# A Two-Helix Binder on a Greasy and Charged Helical Surface

## The site and the starting binder

How can one small protein satisfy a surface that is oily at one end and densely charged at the other? That is the problem posed by this DUF1090 family protein from Serratia. One stretch of the site is rich in aromatic and aliphatic side chains, which favor greasy partners. The rest is helical and mixes arginines, lysines and glutamates with polar residues, so a charge that suits one neighbor may repel the next. All structures and outcomes described here are computed, not measured, and whether any of these designs binds in reality is unknown.

The target sequence is: MVKYWLFFVAIVVCSGNVYAQSCAEQQRQVKIQMDYAKQYNNQAEMDRLQNALRDIRLHCEENQQTRRITLQKNIEQRQIALDAAVRSGDQEDIDYARKRLKHEQDRLEGLEH

The binder is a 68-residue minibinder, two helices joined by a loop rich in glycine and aspartate. It starts as: DLEKQFRFFMNLKLEQAENIQKQLKIFYDGGGGDDDDEQQEKKQIEQALAAVIREIFLIIHLYIHLSN

Structure prediction before any mutation:
């Protein structure tokens, strides 16, 4: 019984999916796994998950802030481009600039989700 | 309890895969460019999805072998 847990848990925790999920979502998933490990009195897994949660709190917020700043700068640049396209009056340029701006806004929203 | 453990970890990984697919959809719904930073982020998200899919197959494989 306990040995099967080690195989499943090693797969789930060791995945490199941290880059694809927000800091809040990573913490949520670790807490869900901690609750499950507690239900089965698996102290070794509880300790591993506590370390994982600590690592997330230590490193993930800084990385997310750096990405947020980058995306905010991208949004500002795309707003400037949209303003220039509006002044030119070229509808094709306006449509393109709007799509580019929306895309960067979606990237920023996805970072926080 | 083997089936219960399988359902727990499978559901967790399926949720991870769904969330990653939603993030990846942003890069395919248009408006994106060929910027190096955007292409690198897209590649990283694709690699994360592939990793989760491999983990799902490993969980299934383990369940089948442990059930036999």
């Amino acid at each position: 019984m306990v040995k099967y847990w080690l195989f499943f848990v090693a797969i789930v925790v060791c995945s490199g999916n941290v880059y694809a999920q927000s800091c809040a979502e990573q913490q949520r998933q670790v807490k869900i796994q901690m609750d499950y490990a507690k239900q089965y009195n698996n102290q070794a897994e509880m300790d591993r998950l506590q370390n994982a949660l600590r690592d997330i709190r230590l490193h993930c917020e800084e990385n997310q802030q750096t990405r947020r700043i980058t995306l905010q700068k991208n949004i500002e640049q795309r707003q400037i481009a949209l303003d220039a396209a509006v002044r030119s009056g070229d509808q094709e340029d306006i449509d393109y600039a709007r799509k580019r701006l929306k895309h960067e806004q979606d990237r920023l929203e996805g970072l926080e989700h | 309890d083997l089936e219960k453990q399988f359902r727990f970890f499978m559901n967790l990984k399926l949720e991870q895969a769904e969330n990653i697919q939603k993030q990846l959809k942003i890069f395919y719904d248009g408006g994106g460019g060929d910027d190096d930073d955007e292409q690198q982020e897209k590649k990283q998200i694709e690699q994360a999805l592939a990793a989760v899919i491999r983990e799902i197959f490993l969980i299934i494989h383990l369940y089948i072998h442990l059930s036999n």

In the starting model, the first helix runs from the target's aromatic residues past Gln29 towards His103, and the second helix reaches both Arg107 and the oily stretch. Each variant below is built on the best design so far, called the template.

## The aromatic end, Glu25 and the basic patch

The first variant carries Gln5Asn, Asn19Gln and Glu38Leu, and is predicted to bind the target far less well than the template. In the template, the binder's Gln5 hydrogen-bonds to and packs against target Trp5, Asn19 only grazes Glu25 and Gln29, and Glu38 hydrogen-bonds to His103 while lying against Arg107. The variant's model gives no reliable placement, so its new contacts cannot be read. One likely cost is at position 38, where leucine offers no charge to a basic neighborhood, but the three edits are not separated. The template stays.

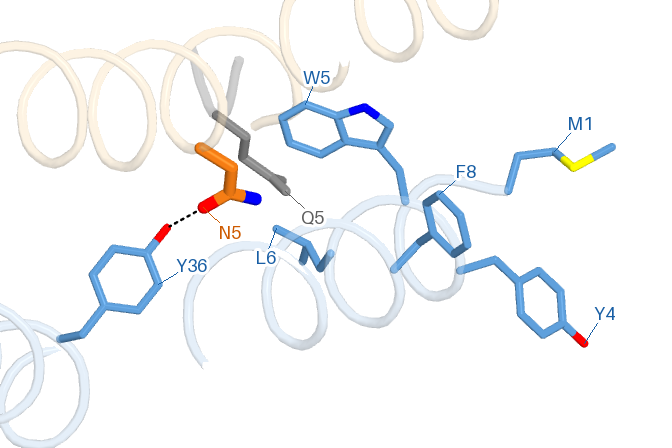
Gln5Asn on the binder, with the old side chain in gray, the new one in orange, and target residues Met1, Tyr4, Trp5, Leu6, Phe8 and Tyr36 in blue. Only one of the repeated predictions is pictured each time, with dashes for its possible hydrogen bonds; the description keeps to bonds found in a majority of the models.

Binding under Phe8Trp, Glu41Gln and Glu55Phe is predicted to be severely impaired. The binder's Phe8 packs on target Ile32 and Tyr36, Glu41 forms salt bridges with Arg67 and Arg107, and Glu55 rests against Ser15. Again the modelled complex is too uncertain to show what replaces them. Glutamine is neutral and cannot keep the salt bridges of Glu41, which may account for part of the loss. None of these edits is kept.

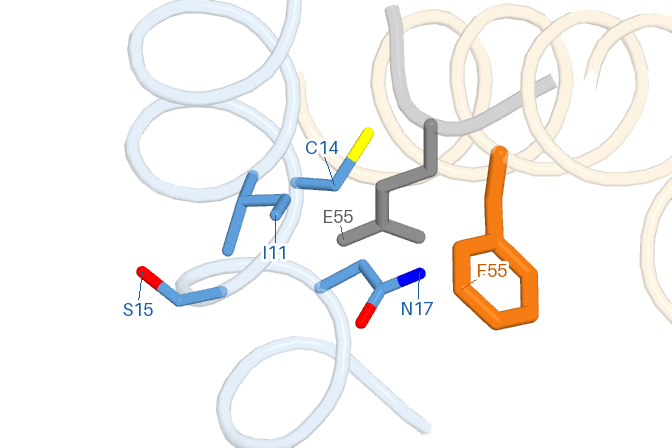
Glu55Phe on the binder, near target residues Ile11, Cys14, Ser15 and Asn17.

In silico, Lys4Glu, Asn19Lys and Gln44Tyr together should raise affinity for the target by a large margin. The old Lys4 and Asn19 merely skim the target, and Gln44 has no steady partner. In the new model, Glu4 hydrogen-bonds to target Tyr40, Lys19 packs on Glu25 and forms a salt bridge with it despite nearby Arg28, and Tyr44 packs on Tyr19. Binder Gln5 also gains packing on Tyr36, while Gln23 loses a hydrogen bond to the backbone of Ala20. Three idle positions finding partners probably explains the gain, though their shares are unknown. All three edits enter the template.

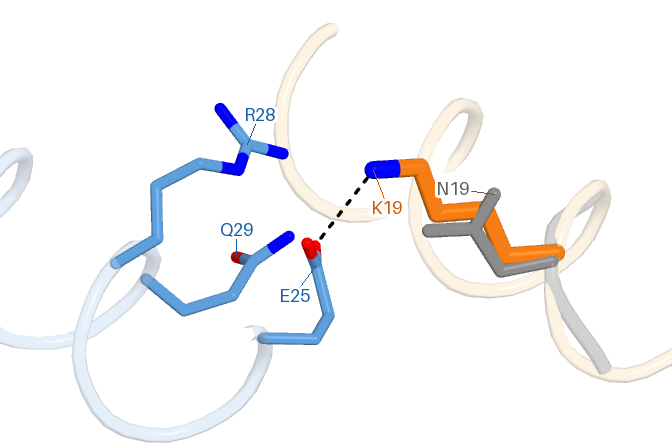
Asn19Lys on the binder, with target residues Glu25, Arg28 and Gln29.

## The loop and the surroundings of Tyr19

The variant with Phe8Ser, Gly30Tyr and Lys43Gln is predicted to fall far short of the template. Phe8 still packs on target Ile32 and Tyr36, the loop's Gly30 lies loosely by Lys99, and Lys43 has no lasting contact. No dependable arrangement emerges for the variant. Serine is small and polar, so it probably cannot replace the greasy surface of Phe8, although the other two edits may contribute. The template is unchanged.

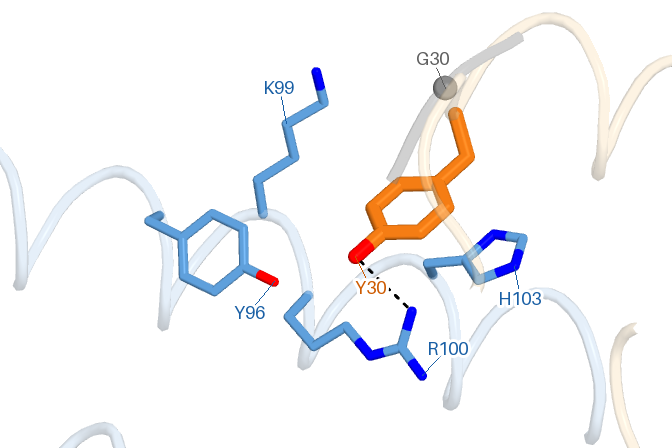
Gly30Tyr in the binder's loop, with target residues Tyr96, Lys99, Arg100 and His103.

Binding under Tyr44Trp, Val52Tyr and Glu55Val is predicted to be greatly weakened. In the second helix of the template, Tyr44 packs on target Tyr19, Val52 has no steady contact, and Glu55 sits loosely near Val9, Val12 and Val13. The variant's interface cannot be modelled with any certainty. Tryptophan keeps an aromatic ring and valine should suit a valine-rich neighborhood, so the contacts do not explain this result. The edits are dropped.

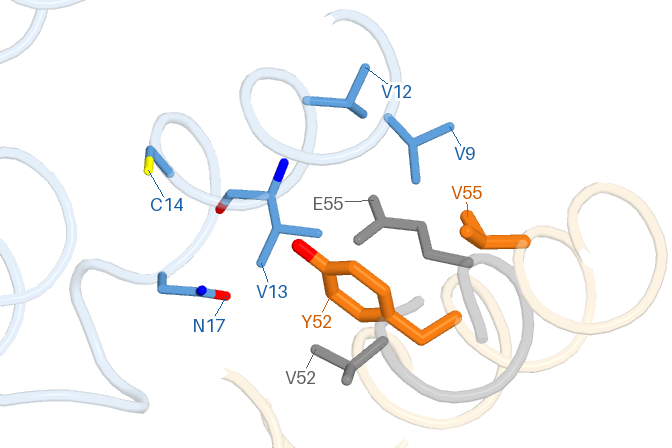
Glu55Val and Val52Tyr, with the variant laid onto the template's pose, near target residues Val9, Val12, Val13, Cys14 and Asn17.

## Along the first helix

In silico, Glu4Gln, Lys13Leu and Ile26His should lower affinity substantially. Glu4 hydrogen-bonds to target Tyr40, and Lys13 lies loosely near Ala10. Ile26 packs on Asp106, and its backbone hydrogen-bonds to His103. The altered complex has no trustworthy pose, and these modest contacts do not account for so large a predicted loss. The template carries on as before.

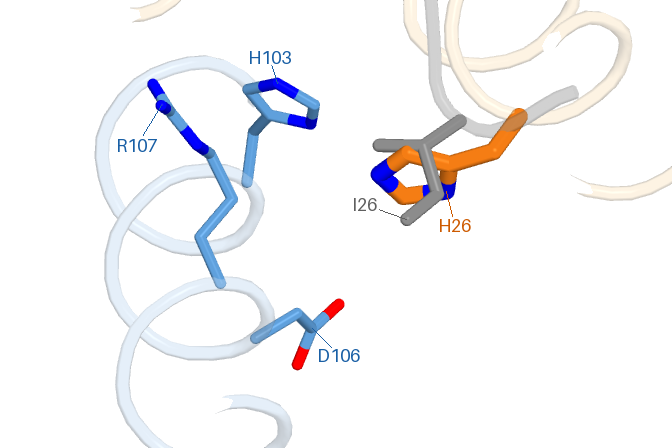
Ile26His on the binder, with target residues His103, Asp106 and Arg107.

The next variant, with Lys19Gln, Ile20Leu and Tyr63Phe, is expected to perform much worse than the template. Lys19 holds target Glu25 through packing and a salt bridge, Ile20 packs on Ala20, and Tyr63 touches nothing steadily. The variant's own contacts remain unresolved. Glutamine carries no charge, so losing the salt bridge to Glu25 is a plausible part of the harm, with Ile20Leu as a possible partner in it. Nothing is carried forward.

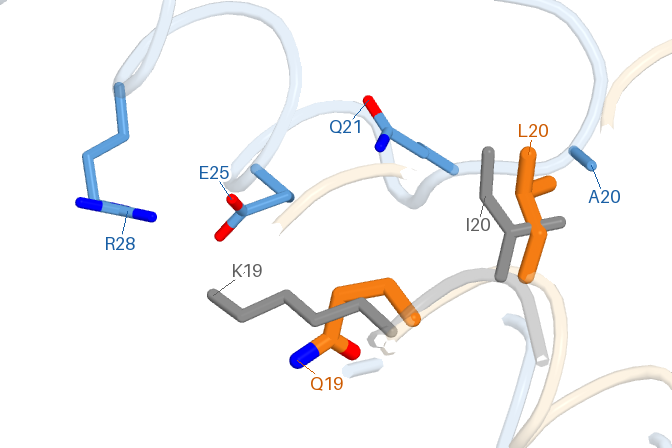
Lys19Gln and Ile20Leu on the binder, with target residues Ala20, Gln21, Glu25 and Arg28.

Binding under Phe6Tyr, Phe8Trp and Ile26Leu is predicted to be badly impaired. Phe6 just brushes target Leu6, Phe8 packs on Ile32 and Tyr36, and Ile26 packs on Asp106. No firm placement is available after the edits. Tryptophan is larger than phenylalanine and may fit poorly at position 8, a reading that agrees with its earlier appearance there, though both times it has company. The template remains in place.

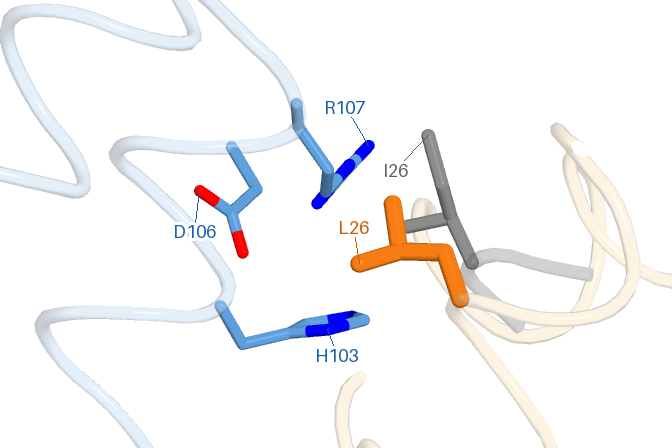
Ile26Leu on the binder, with target residues His103, Asp106 and Arg107.

In silico, Gln16Thr, Phe27Tyr and Glu55Asn should reduce affinity by a wide margin. This time the contacts can be read. Gln16 loses its hydrogen bond to target Gln21, leaving Thr16 to skim Gln21 and Gln29. Tyr27 packs on Arg107 just as Phe27 does, and Asn55 gives up the loose valine contacts of Glu55. Threonine is shorter than glutamine, which probably costs it the hydrogen bond, but that alone need not explain the size of the fall. All three edits are set aside.

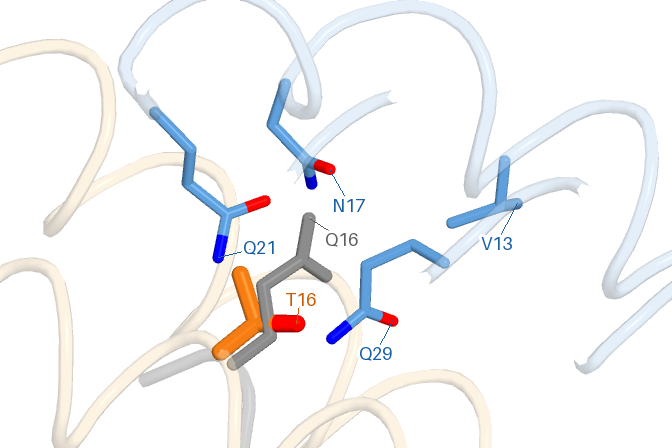
Gln16Thr on the binder, with target residues Val13, Asn17, Gln21 and Gln29.

## The second helix and the polar flank

The variant bearing Glu38Asp, Tyr44Gln and Leu62Met is predicted to be far inferior to the template. Glu38 hydrogen-bonds to target His103 and packs on His103 and Arg107, with Glu104 close enough to repel it. Tyr44 packs on Tyr19, and Leu62 packs on Trp5. The new interface is too poorly defined to compare. Glutamine has no aromatic ring to set against Tyr19, a likely but unisolated cost. The template holds.

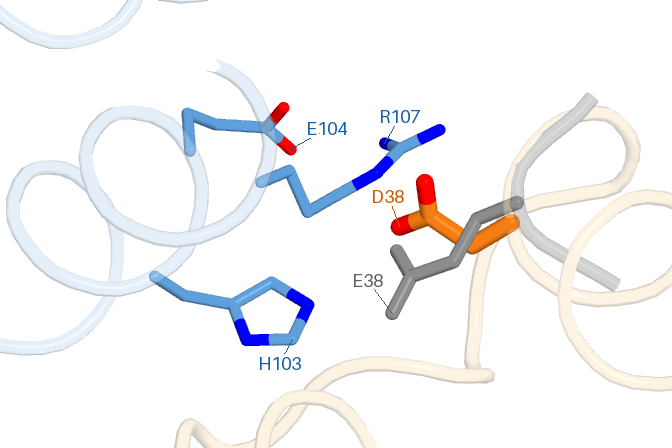
Glu38Asp, with the variant laid onto the template's pose, near target residues His103, Glu104 and Arg107.

Binding under Gln5Ile, Ile26Tyr and Tyr44Gln is predicted to suffer heavily. The side chain of Gln5 now hydrogen-bonds to the backbone of target Lys3 and packs on Leu6 and Tyr36. Ile26 and Tyr44 keep their places by Asp106 and Tyr19. The model cannot settle where the replacements go. An isoleucine side chain cannot hydrogen-bond, so the link to Lys3 should be lost, alongside whatever the other edits cost. The design reverts to the template.

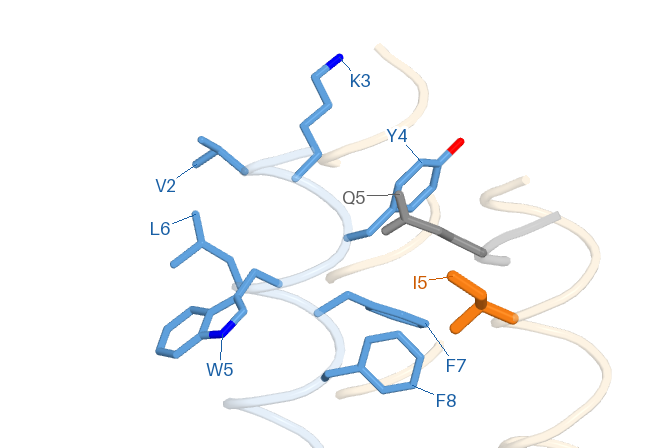
Gln5Ile on the binder, with target residues Val2, Lys3, Tyr4, Trp5, Leu6, Phe7 and Phe8.

In silico, Glu4Lys, Lys19Asn and Ile20Leu should lower affinity strongly. Lys4 loses the hydrogen bond to target Tyr40 and only approaches Tyr36. Asn19 hydrogen-bonds to Glu25 but has no salt bridge, and Leu20 slips to a light touch on Ala20 and Gln21. Elsewhere, Phe27 loses its packing on Arg107 and Leu66 its packing on Trp5. Neutral asparagine is probably a weaker partner for Glu25 than lysine, though the damage is spread across the interface. None of the edits survives.

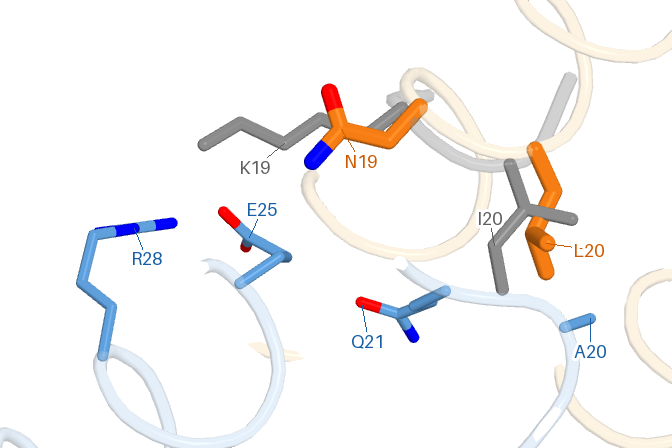
Lys19Asn and Ile20Leu on the binder, with target residues Ala20, Gln21, Glu25 and Arg28.

## The hydrophobic seam

The variant with Glu4Lys, Leu12Phe and Ile45Ala is predicted to bind far more weakly than the template. Glu4 is the partner of target Tyr40, Leu12 packs on Gln33, and Ile45 packs on Tyr19 and Ala20. What the edited residues touch is left undetermined. Alanine is much smaller than isoleucine and probably leaves Tyr19 less well covered, but the blame cannot be divided. The template is retained.

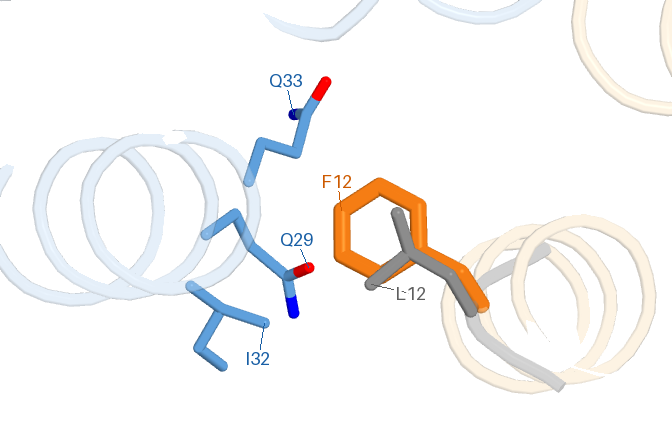
Leu12Phe on the binder, with target residues Gln29, Ile32 and Gln33.

Binding under Gln16His, Ile20Leu and Leu58Phe is predicted to drop sharply. Gln16 hydrogen-bonds to target Gln21, Ile20 packs on Ala20, and Leu58 has no steady contact. The variant yields no pose worth interpreting. Leucine is as greasy as isoleucine, and histidine can still hydrogen-bond, so the contacts leave this outcome unexplained. The edits go no further.

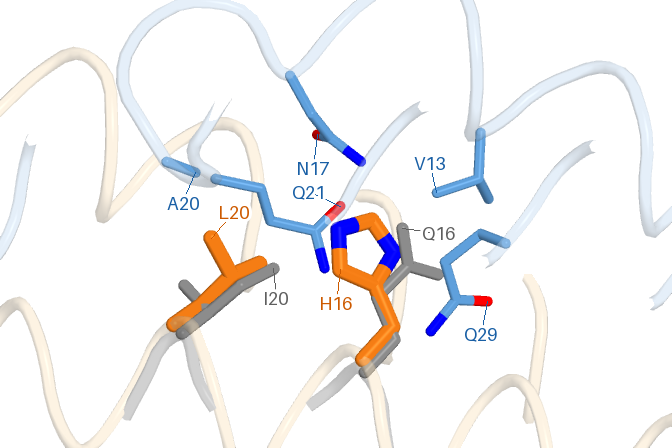
Gln16His and Ile20Leu, with the variant laid onto the template's pose, near target residues Val13, Asn17, Ala20, Gln21 and Gln29.

In silico, Leu12Phe, Ile26Tyr and Ile59Leu should cut affinity deeply. Leu12 packs on target Gln33, Ile26 on Asp106, and Ile59 on Val9. Their replacements have no reliable positions. Phenylalanine and tyrosine are both bulkier than the side chains they replace, so crowding is a reasonable suspicion, not a demonstrated cause. The template continues unaltered.

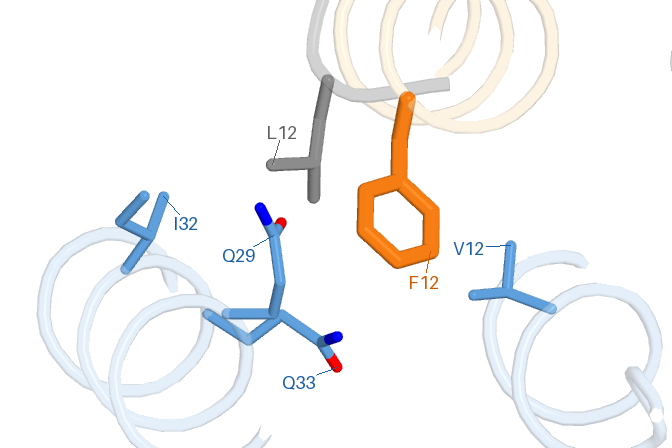
Leu12Phe on the binder, with target residues Val12, Gln29, Ile32 and Gln33.

## Around Arg67 and Arg107

With Phe27Tyr as its only edit, the next variant is predicted to outperform the template plainly. Phe27 packs on target Arg107; Tyr27 keeps that packing and adds a hydrogen bond to Arg67. Binder Val52 also gains packing on Val13. The added hydroxyl, which lets the ring take part in a hydrogen bond, probably underlies the gain. The same edit appears earlier in a failing trio, which suggests that the fault there lay with its companions. Tyr27 joins the template.

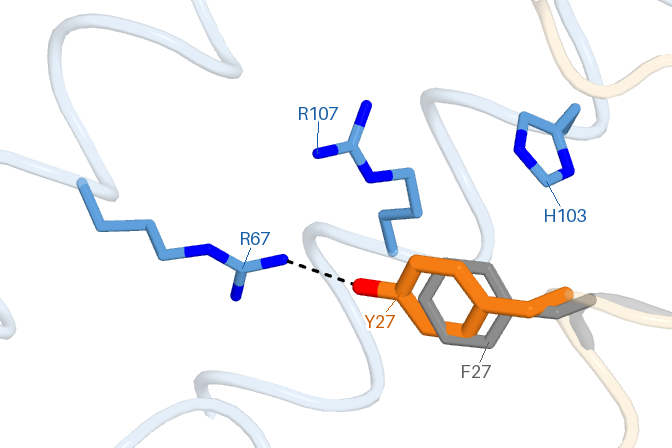
Phe27Tyr on the binder, with target residues Arg67, His103 and Arg107.

Binding under Lys19Asn, Tyr27Phe and Glu55His is predicted to be impaired, plainly but not drastically. Asn19 hydrogen-bonds to target Gln21 and Glu25 without a salt bridge, Phe27 only skims His103 and Arg107, and position 55 trades packing on Ile11 for packing on Val13. The whole pose shifts: Gln5 and Phe9 leave Leu6, and Leu2 leaves Trp5, while Gln5 gains Phe7, Leu12 gains Gln29, and Gln23 gains a hydrogen bond to the backbone of Ala20. Losing both the charge at 19 and the hydroxyl at 27 fits the decline. The template keeps Lys19, Tyr27 and Glu55.

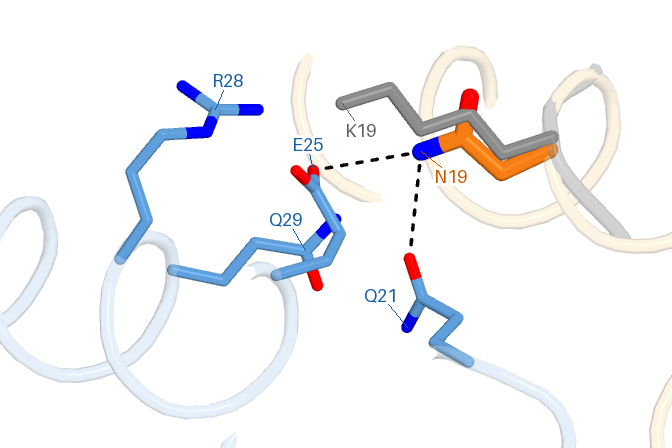
Lys19Asn on the binder, with target residues Gln21, Glu25, Arg28 and Gln29.

## From the loop to Gly110

In silico, Gly30Phe, Ile45Ala and Glu55Gln should diminish affinity greatly. Phe30 gains packing on target Lys99, Arg100 and His103, yet Ala45 barely reaches Ala20 and loses Tyr19, and Gln55 leaves Ile11 to hover near Val12, Ser15 and Asn17. The pose shifts too. Gln5 loses its hydrogen bond to the backbone of Lys3, Phe9 trades Leu6 and Phe7 for Val9, and Asp35 comes close to like-charged Glu104. The smaller alanine probably weakens the seam, and the new loop contacts do not make up for the combined losses. The template is kept.

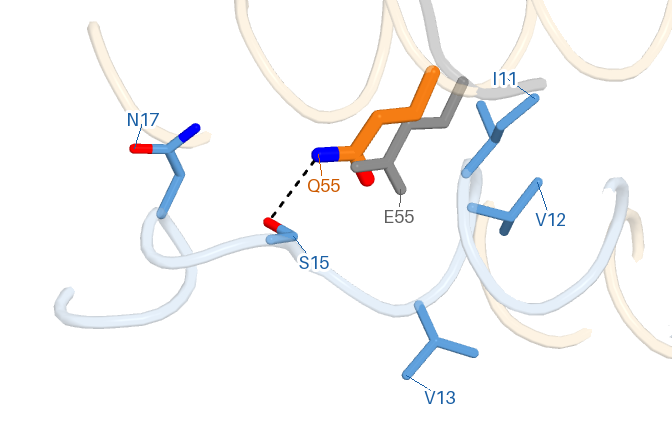
Glu55Gln on the binder, with target residues Ile11, Val12, Val13, Ser15 and Asn17.

The variant with Lys13Arg, Gln23Lys and Glu55Gln is predicted to bind plainly better than the template. Arg13 keeps the side-chain hydrogen bond to the backbone of target Ile11. Gln23 hydrogen-bonds to the backbone of Tyr19 and packs on Gly110; Lys23 instead hydrogen-bonds to the backbone of Ala20, Gly110 and His113 and packs on Ala20 and Gly110. Gln55 moves from Ile11 to Val13. Gln5 gains Phe7, while Leu2 loses Trp5 and Ile45 loses Ala20. The longer reach of lysine at 23 is the likeliest source of the gain, though the edits are not isolated. All three are carried forward.

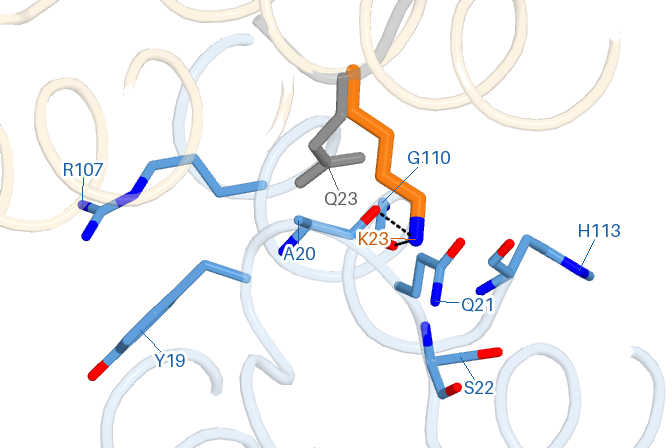
Gln23Lys on the binder, with target residues Tyr19, Ala20, Gln21, Ser22, Arg107, Gly110 and His113.

## The finished interface

This last variant is the best design overall, and is predicted to bind far better than the starting one. Its sequence is: DLEEQFRFFMNLRLEQAEKIQKKLKIYYDGGGGDDDDEQQEKKYIEQALAAVIRQIFLIIHLYIHLSN

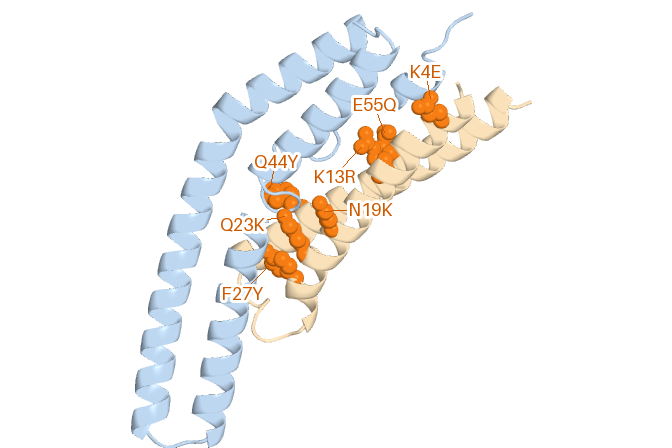
The whole final complex, with the target in pale blue, the binder in pale orange, and the side chains that differ from the start as orange spheres.

## What this target wants from a binder

The predictions favor a greasy core flanked by well-placed charges. On the first helix, Phe8 and Phe9 cover the target's oily residues and Tyr36, with Leu12 on Gln33 and Ile20 on Ala20. On the second, Ile45 covers Tyr19, and Leu58, Ile59, Leu62 and Leu66 line the oily stretch. Tryptophan or serine at 8, phenylalanine at 12, leucine at 20 and alanine at 45 appear only in losing sets, so keeping the original side chains is the safer course, though no variant isolates any of them. The same caution applies to Ile26, where histidine, leucine and tyrosine all accompany losses.

Charge needs to match its neighbor. The predictions favor a lysine at 19 for Glu25, since every set with a neutral residue there falls short of the template. They also favor acids at 38 and 41 facing Arg107, with Arg67 also in reach of Glu41. Shortening Glu38 to aspartate accompanies a loss, as does neutralizing either acid. Glu4 suits Tyr40, and a long polar chain such as Gln16 suits Gln21 and Gln29. Lysine at 23 appears to serve the exposed backbone near Ala20 and Gly110.

Tyrosine is favored at 44, beside Tyr19, and at 27, where a single edit supports it most directly. Even so, the final model retains Tyr27's packing on Arg107 but not its hydrogen bond to Arg67, so that part of the explanation is tentative. Position 55 remains unsettled: glutamine occurs in both a losing and a winning set. Large aromatic residues at loop position 30 are best avoided, since both sets containing one are predicted to fail, even when the ring gains contacts of its own.